Client: A tryptophan sits beside a cluster of histidines on my target, a DinB family protein. I have a helical minibinder for that site.

Target: MTASTVGSDFQYLFDRDLGRLAEELEAYPDDAEIWRVAGSIKNSAGTLALHMVGNLMHFVGAVLGETGYVRDREAEFGDRDVPRAELLRRIGECRAVLADVLPALSDTAFREDFPGKLPAQLEGATTHRFLLHLSGHFTWHLGQVDYHRRLLVEG

Starting binder: DEVEEEILELFEKFVEAVMKNPNPDAFDEEYQEFLDDAYDVIYINIKGDDEAEELFSEFVLEYRRVFREMRREIAENARRSRRRR

Folding the sequences together gives this model.
Amino acid sequence: MTASTVGSDFQYLFDRDLGRLAEELEAYPDDAEIWRVAGSIKNSAGTLALHMVGNLMHFVGAVLGETGYVRDREAEFGDRDVPRAELLRRIGECRAVLADVLPALSDTAFREDFPGKLPAQLEGATTHRFLLHLSGHFTWHLGQVDYHRRLLVEG
Amino acid sequence: DEVEEEILELFEKFVEAVMKNPNPDAFDEEYQEFLDDAYDVIYINIKGDDEAEELFSEFVLEYRRVFREMRREIAENARRSRRRR
């Protein structure tokens, strides 16, 4: 018996980190603070959350899982003041999509080239390598959310 | 610079496509395609993910009003055309 496959390992990591994002958003004193920007920070925690969810819903959901999700980058970076409850609902939806899609992929699928359009630096990357990139990208932004909350809201 | 030139070319293609089929639904589809392509141009030319994302965020905020105004005019002209027979 194997306790996990490559897909299950990625699902575990993303689910853990999406849960951490939800906890970070819940820790804000009110919804408006999620959307604050100051100093040289250009993307609030709200923008980062929309982008992180949209990123996974697109690359894992739509491309790997063929869920029919249509990415809206304009909304990811331009929308403001989406209620916290809605952000949390979307995080939950994302967790469910990842739980459905990632464990169902074969190990062979991870060794093959990613079947969708990628940034130029990652052109030709296997699905495995691209998902490693997405995990690092997500964790990086999660750290930004944590410091956004601690520096701008908690002082 | 090269980023500006590529984005201008994408914009010209967007305008051309919208003018061939000037209705709000087609506008929305062409606009999302333009934004996806502009995002890719920015990411190709900017080495840091954070820097590229911040630049795209500024791009969206700068152009959002312009595109919404264009869409409004297209929708109004479509309604006037149907009513003026």
């Amino acid at each position: 018996m194997t306790a996990s496959t490559v897909g299950s390992d990625f699902q575990y990591l993303f689910d853990r980190d999406l849960g951490r994002l939800a906890e970070e958003l819940e820790a804000y004193p009110d919804d408006a603070e999620i959307w604050r920007v100051a100093g040289s920070i250009k993307n609030s925690a709200g923008t980062l959350a929309l982008h992180m969810v949209g990123n996974l819903m697109h690359f894992v959901g739509a491309v790997l899982g063929e869920t029919g999700y249509v990415r809206d980058r304009e909304a990811e970076f331009g929308d403001r003041d989406v209620p916290r409850a809605e952000l949390l609902r979307r995080i939950g939806e994302c967790r469910a999509v990842l739980a459905d899609v990632l464990p169902a992929l074969s190990d062979t699928a991870f060794r093959e080239d990613f079947p969708g359009k990628l940034p130029a630096q990652l052109e030709g990357a296997t699905t495995h390598r691209f998902l490693l990139h997405l995990s690092g990208h997500f964790t990086w932004h999660l750290g930004q959310v944590d410091y956004h909350r601690r520096l701008l809201v908690e002082g | 610079d090269e980023v500006e030139e590529e984005i201008l070319e994408l914009f010209e293609k967007f305008v051309e496509a919208v003018m061939k089929n000037p209705n709000p639904d087609a506008f929305d589809e062409e606009y999302q395609e333009f934004l996806d392509d502009a995002y890719d141009v920015i990411y190709i030319n900017i080495k840091g993910d954070d820097e590229a994302e911040e630049l795209f965020s500024e791009f969206v905020l700068e152009y959002r009003r312009v595109f919404r105004e264009m869409r409004r005019e297209i929708a109004e002209n479509a309604r006037r055309s149907r009513r003026r027979r």

Consultant: Every structure and outcome here is a model's prediction, and real binding may differ. Mutations are always in the binder, and each candidate is compared with the incumbent, the best design so far.

Client: Ile44 packs on target Ala120, while Glu53 hydrogen-bonds to target His51, His137 and His141. What do I44W and E53A do to affinity?

Consultant: They reduce predicted affinity, and no reliable complex emerges. Alanine cannot make those hydrogen bonds, though the bulky tryptophan may also interfere.

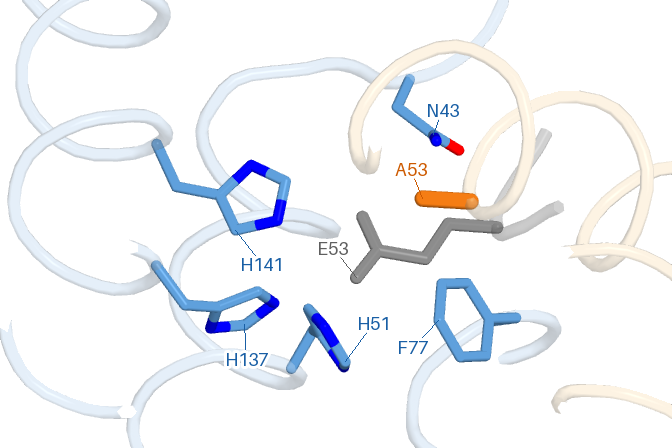
E53A near His51, His137 and His141, with the old side chain gray, the new one orange and target residues blue. Each close-up shows one of several predicted models, with close polar atoms joined by dashes; the text goes by what most predictions agree on, which may be fewer bonds.

Client: Asp50 hydrogen-bonds to target Trp140 and Gln144, and Glu54 rests on target Lys42. Does D50N with E54D gain or lose affinity?

Consultant: Neither; predicted affinity is about level, so the incumbent stays. Asn50 keeps both bonds and Asp54 adds one to target Asn43, but binder Asp40 loses its salt bridge to target Lys117, perhaps offsetting that.

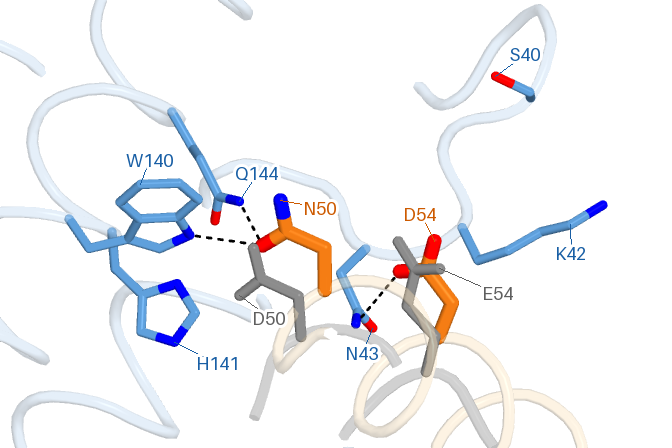
D50N and E54D near Lys42, Asn43, Trp140 and Gln144.

Client: Asp36 pairs with target Arg73, Lys47 has no steady partner, and Ser57 bonds to target Asn43. Is D36E, K47S and S57N a stronger binder?

Consultant: No, weaker in the model, with no dependable placement. Longer side chains at 36 and 57 may misalign those polar contacts.

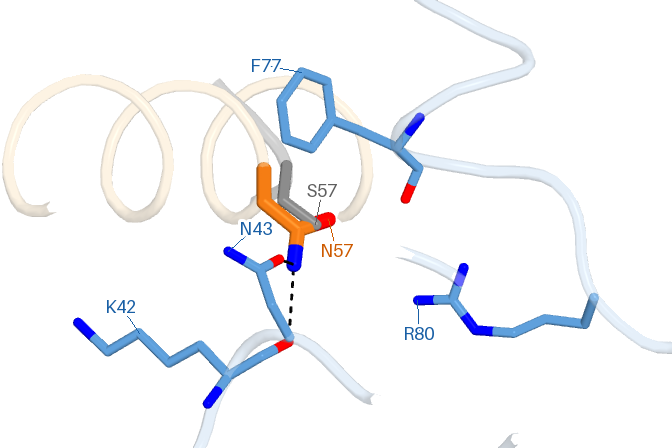
S57N near Asn43 and Phe77.

Client: Tyr31, Leu35 and Val60 lie against target Glu74, and Asp50 meets target Trp140. With Y31L, L35K, D50E and V60L, would binding suffer?

Consultant: Yes, it is predicted to suffer, and the docking is uncertain. Repacking so much around Glu74 may spoil the fit, but no mutation is isolated.

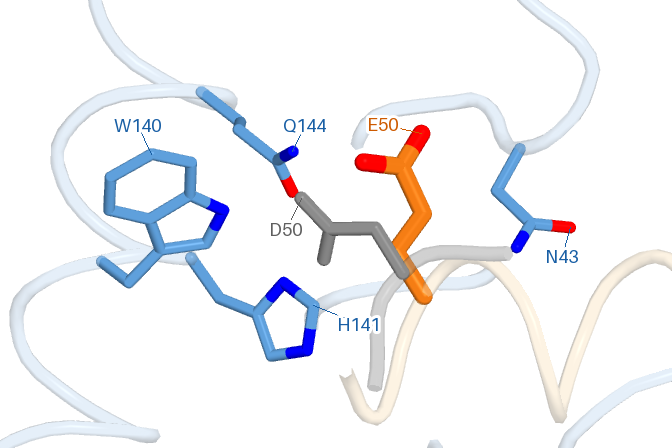
D50E near Trp140 and Gln144.

Client: Gln32 hydrogen-bonds to target Asp72, and Asp40 pairs with target Lys117. What is the net effect of Q32R and D40Y?

Consultant: A predicted gain, making this the incumbent. Arg32 lies on target Val70. Tyr40 hydrogen-bonds to target Arg73 and covers Lys117, Leu118 and Pro119, a loop that plausibly suits a broad ring. Binder Asp36 and Asp37 take over the pairing with Lys117.

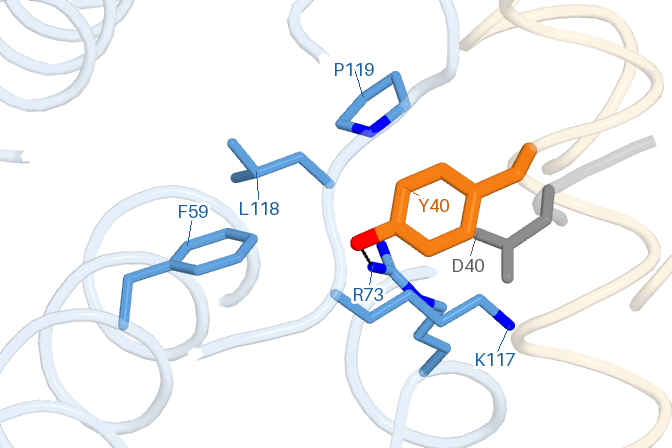
D40Y near Arg73, Lys117, Leu118 and Pro119.

Client: Asp49 now lacks a steady contact, and Asp50 still bonds to target Trp140 and Gln144. What do D49E and D50N do to affinity?

Consultant: They raise computed affinity, and both carry forward. Glu49 hydrogen-bonds to target His137, while Asn50 keeps its bonds and packs on Trp140. The earlier candidate with D50N was level, so glutamate's extra reach may be what helps.

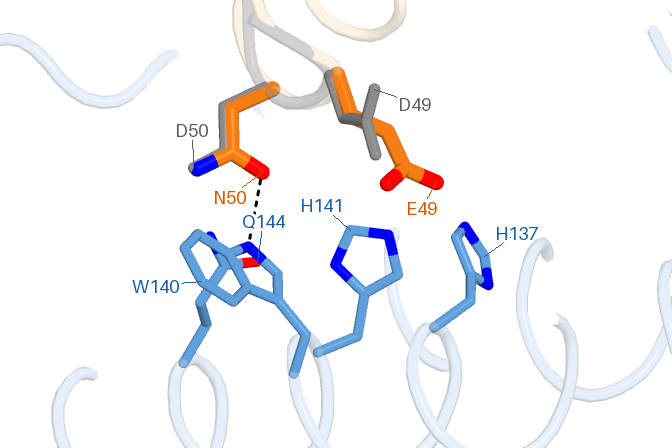
D49E and D50N near His137, Trp140 and Gln144.

Client: Tyr31 and Leu35 touch target Glu74, Arg32 target Val70, and Glu54 target Lys42. Does Y31R, R32Y, L35F and E54N gain or lose affinity?

Consultant: It gains in the model and becomes the incumbent. Arg31 forms salt bridges with target Asp72 and Glu74, and Tyr32 covers Val70 and Asp72. Phe35 and Asn54 keep the old contacts. A positive charge plausibly suits this acidic patch, though the four share the credit.

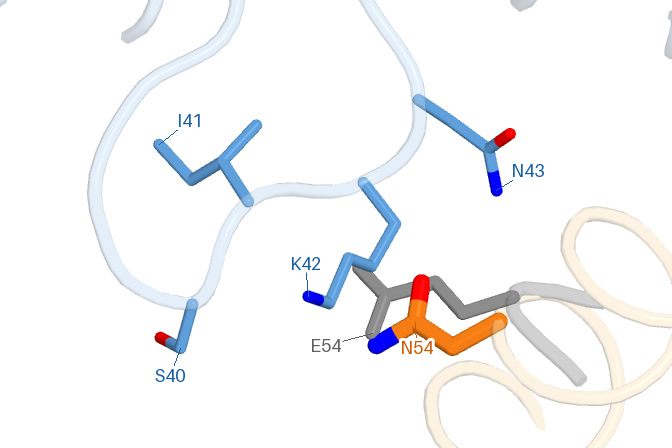
E54N near Lys42 and Asn43.

Client: Tyr39 packs on target Arg73 and Phe77, Tyr43 on target Gln121, and Ile44 on target Ala120; Gly48 has no steady contact. Is Y39F, Y43L, I44A and G48S stronger?

Consultant: No, it is predicted to be far weaker, with no credible complex. Three side chains shrink, and replacing glycine may strain the binder's loop; any could matter.

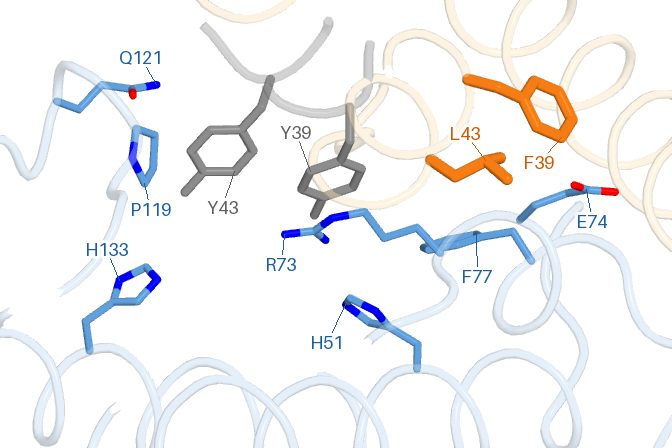
Y39F and Y43L near Arg73, Phe77, Pro119 and Gln121.

Client: Arg31 pairs with target Asp72 and Glu74, Phe35 touches Glu74, Asp37 pairs with target Lys117, and Asn54 touches target Lys42. Would R31D, F35Q, D37Y and N54R hurt binding?

Consultant: Yes, severely in the prediction, which finds no convincing pose. Asp31 would face acids and Arg54 a lysine, so repulsion is a likely contributor.

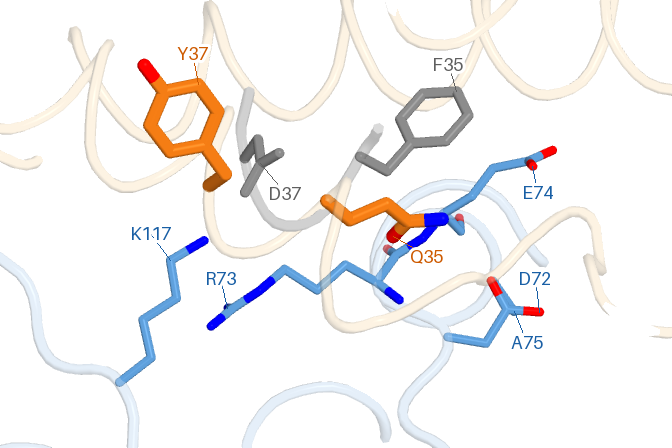
F35Q and D37Y near Asp72, Glu74 and Lys117.

Client: Asp37 pairs with target Lys117, and Ile44 contacts target Ala120. What is the net effect of D37M and I44K?

Consultant: A large predicted loss, leaving the placement unresolved. Methionine cannot form the salt bridge, and lysine may sit poorly against a nonpolar alanine.

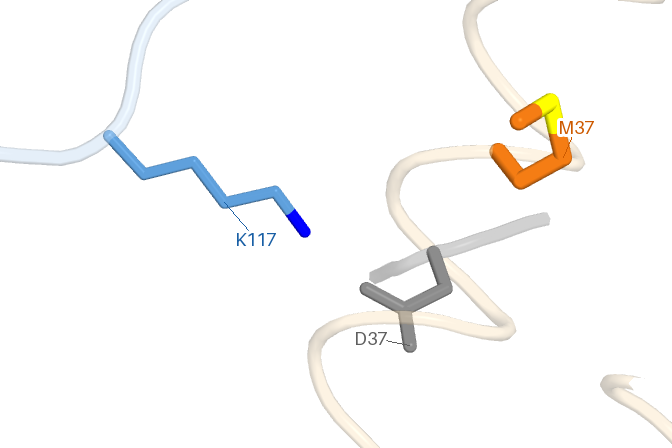
D37M near Lys117.

Client: Asp36 and Tyr40 engage target Arg73 and Lys117, Tyr39 meets target Arg73 and Phe77, and Glu49 grazes target His137. What do D36E, Y39L, Y40A and E49Q do to affinity?

Consultant: They sharply reduce modelled affinity, and no trustworthy pose remains. Losing both rings probably strips packing from Arg73 and the Lys117 loop.

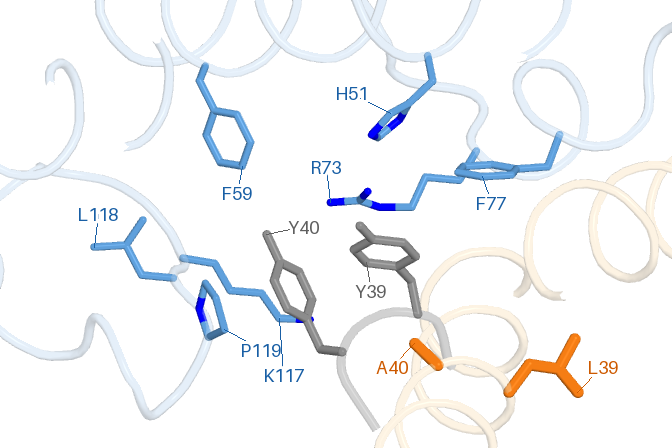
Y39L and Y40A near Arg73, Phe77, Lys117 and Pro119.

Client: Asn50 contacts target Trp140 and Gln144, Asn54 target Lys42, and Ser57 target Asn43. Arg64 bridges target Glu74 and Asp79. Does N50F, N54Y, S57H and R64M gain or lose affinity?

Consultant: It is expected to lose heavily, and does not dock reliably. Rings may crowd spaces that suit small polar groups, while methionine forfeits the salt bridges.

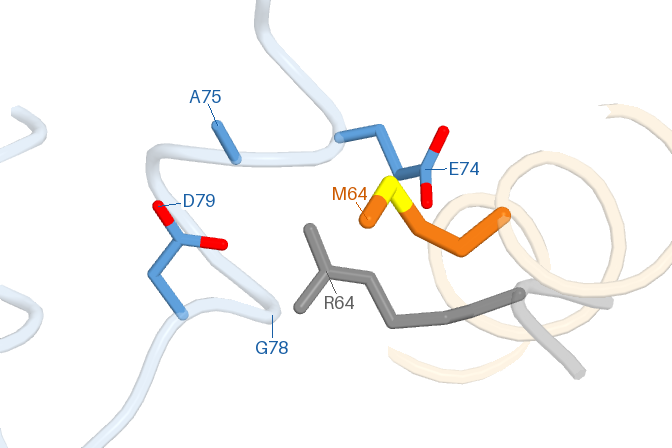
R64M near Glu74, Gly78 and Asp79.

Client: Glu9 and Glu29 have no steady contacts, Tyr43 touches target Gln121, and Glu58 pairs with target Lys42. Is E9A, E29R, Y43L and E58D stronger?

Consultant: Yes, predicted stronger, and it becomes the incumbent. Leu43 settles on target Pro119, a natural hydrophobic partner. Asp58 keeps the salt bridge and also packs on Lys42, while Ala9 and Arg29 stay off the interface. Y43L alone therefore seems unlikely to explain the earlier loss that included it.

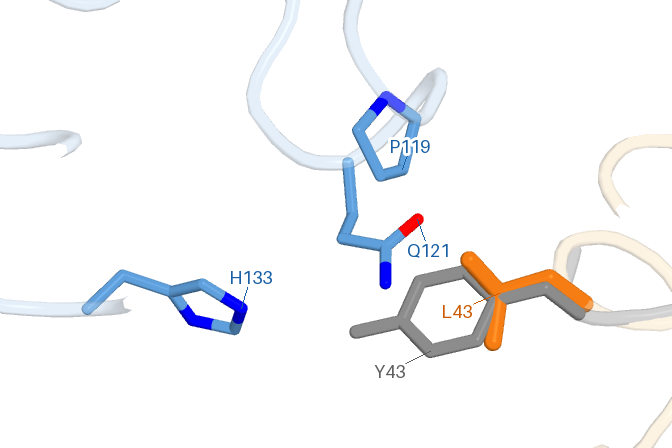
Y43L near Pro119 and Gln121.

Client: Tyr39 rests on target Arg73 and Phe77, and Arg79 has no steady partner. With Y39F and R79P, would binding suffer?

Consultant: Yes, greatly in the model, with no secure pose. Proline could disrupt the binder's third helix, or the tyrosine hydroxyl could matter.

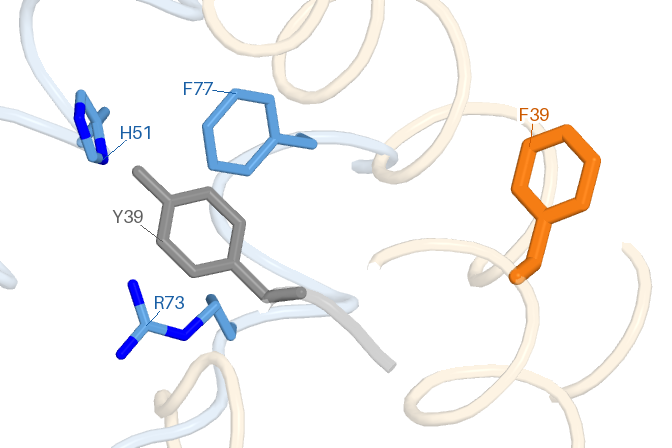
Y39F near His51, Arg73 and Phe77.

Client: Asp1, Lys20 and Ile74 lack steady target contacts, and Tyr39 sits as before. What is the net effect of D1S, K20E, Y39F and I74V?

Consultant: A large computed loss, again without a reliable complex. Only Y39F changes an interface residue, so suspicion of it grows.

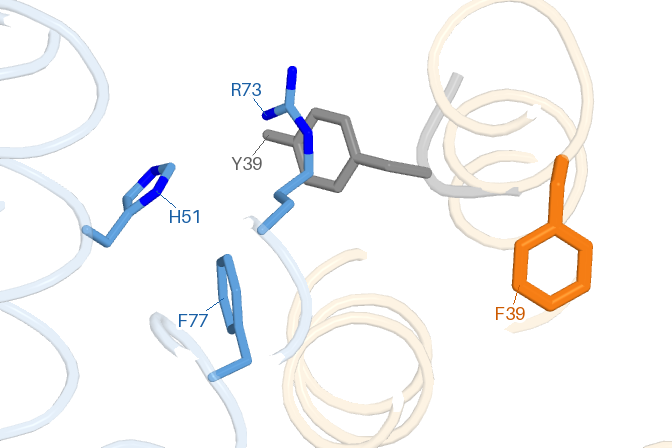
Y39F beside His51, Arg73 and Phe77.

Client: Ile7 has no steady target contact either. What does I7L do to affinity alongside Y39F?

Consultant: The pair cuts predicted affinity steeply, and the docking is unconvincing. I7L is mild, and every candidate with Y39F fares far worse, so the hydroxyl probably matters. Y39F is never tested alone, however, and Tyr39's packing contacts don't explain the sensitivity.

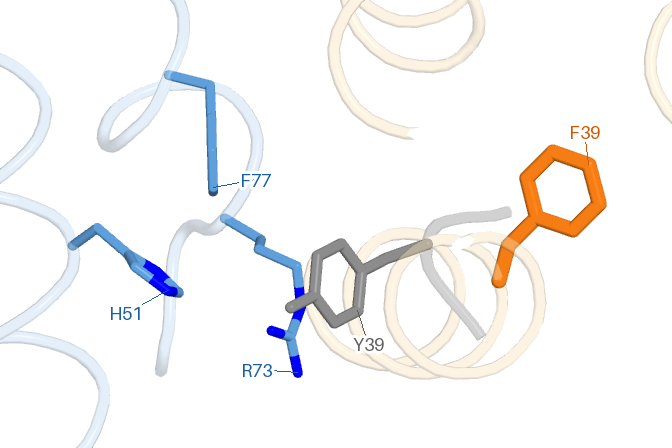
Y39F with His51, Arg73 and Phe77.

Client: Asn45, Ile46 and Glu76 have no steady target contacts. Does N45H, I46S and E76R gain or lose affinity?

Consultant: It gains predicted affinity and becomes the incumbent. None of the new residues steadily touches the target. Binder Glu49 gains a hydrogen bond to target His133, and Tyr39 loses contact with target Phe77. A shift in the binder's loop is possible, but the contacts leave the cause unclear.

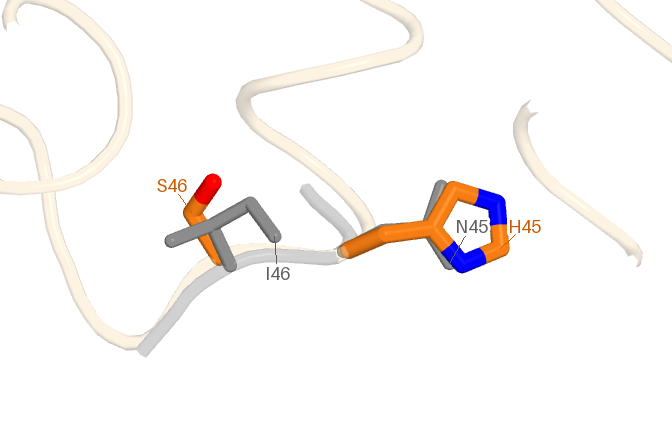
N45H and I46S, with no target residue close enough to be drawn.

Client: Which design is best overall?

Consultant: That last candidate, which is predicted to bind far better than the start and has a confidently modelled interface.

Final binder: DEVEEEILALFEKFVEAVMKNPNPDAFDRERYEFFDDAYYVILIHSKGENEAENLFSDFVLEYRRVFREMRREIARNARRSRRRR

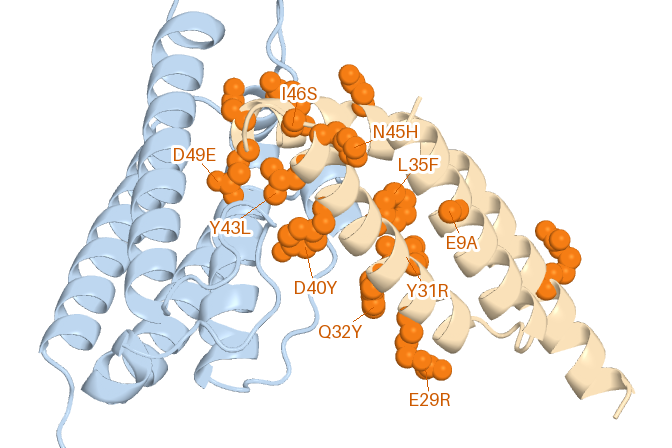
The final complex, with the target pale blue, the binder pale orange and side chains that differ from the start as orange spheres.

Client: What does this target want from a binder?

Consultant: On the binder's second helix, the predictions favor Arg31 against target Asp72 and Glu74, with rings at 32 and 35 alongside. Aspartates at 36 and 37 answer target Lys117, with Asp36 also reaching Arg73. Tyr39 packs on Arg73, and Tyr40 and Leu43 cover target Pro119.

On the third helix, they favor glutamates at 49 and 53 for the target's histidines, and compact polar residues at 50, 54 and 57 for target Gln144 and Asn43. Phe56 and Val60 provide hydrophobic packing on target Phe77, Asp58 pairs with target Lys42, and Arg64 bridges target Glu74 and Asp79.

They disfavor replacing Tyr39, even with phenylalanine. More tentatively, since these mutations come in groups, avoid replacing Ile44, removing the charges at 37, 53 or 64, enlarging the compact polar positions, or setting like charges face to face.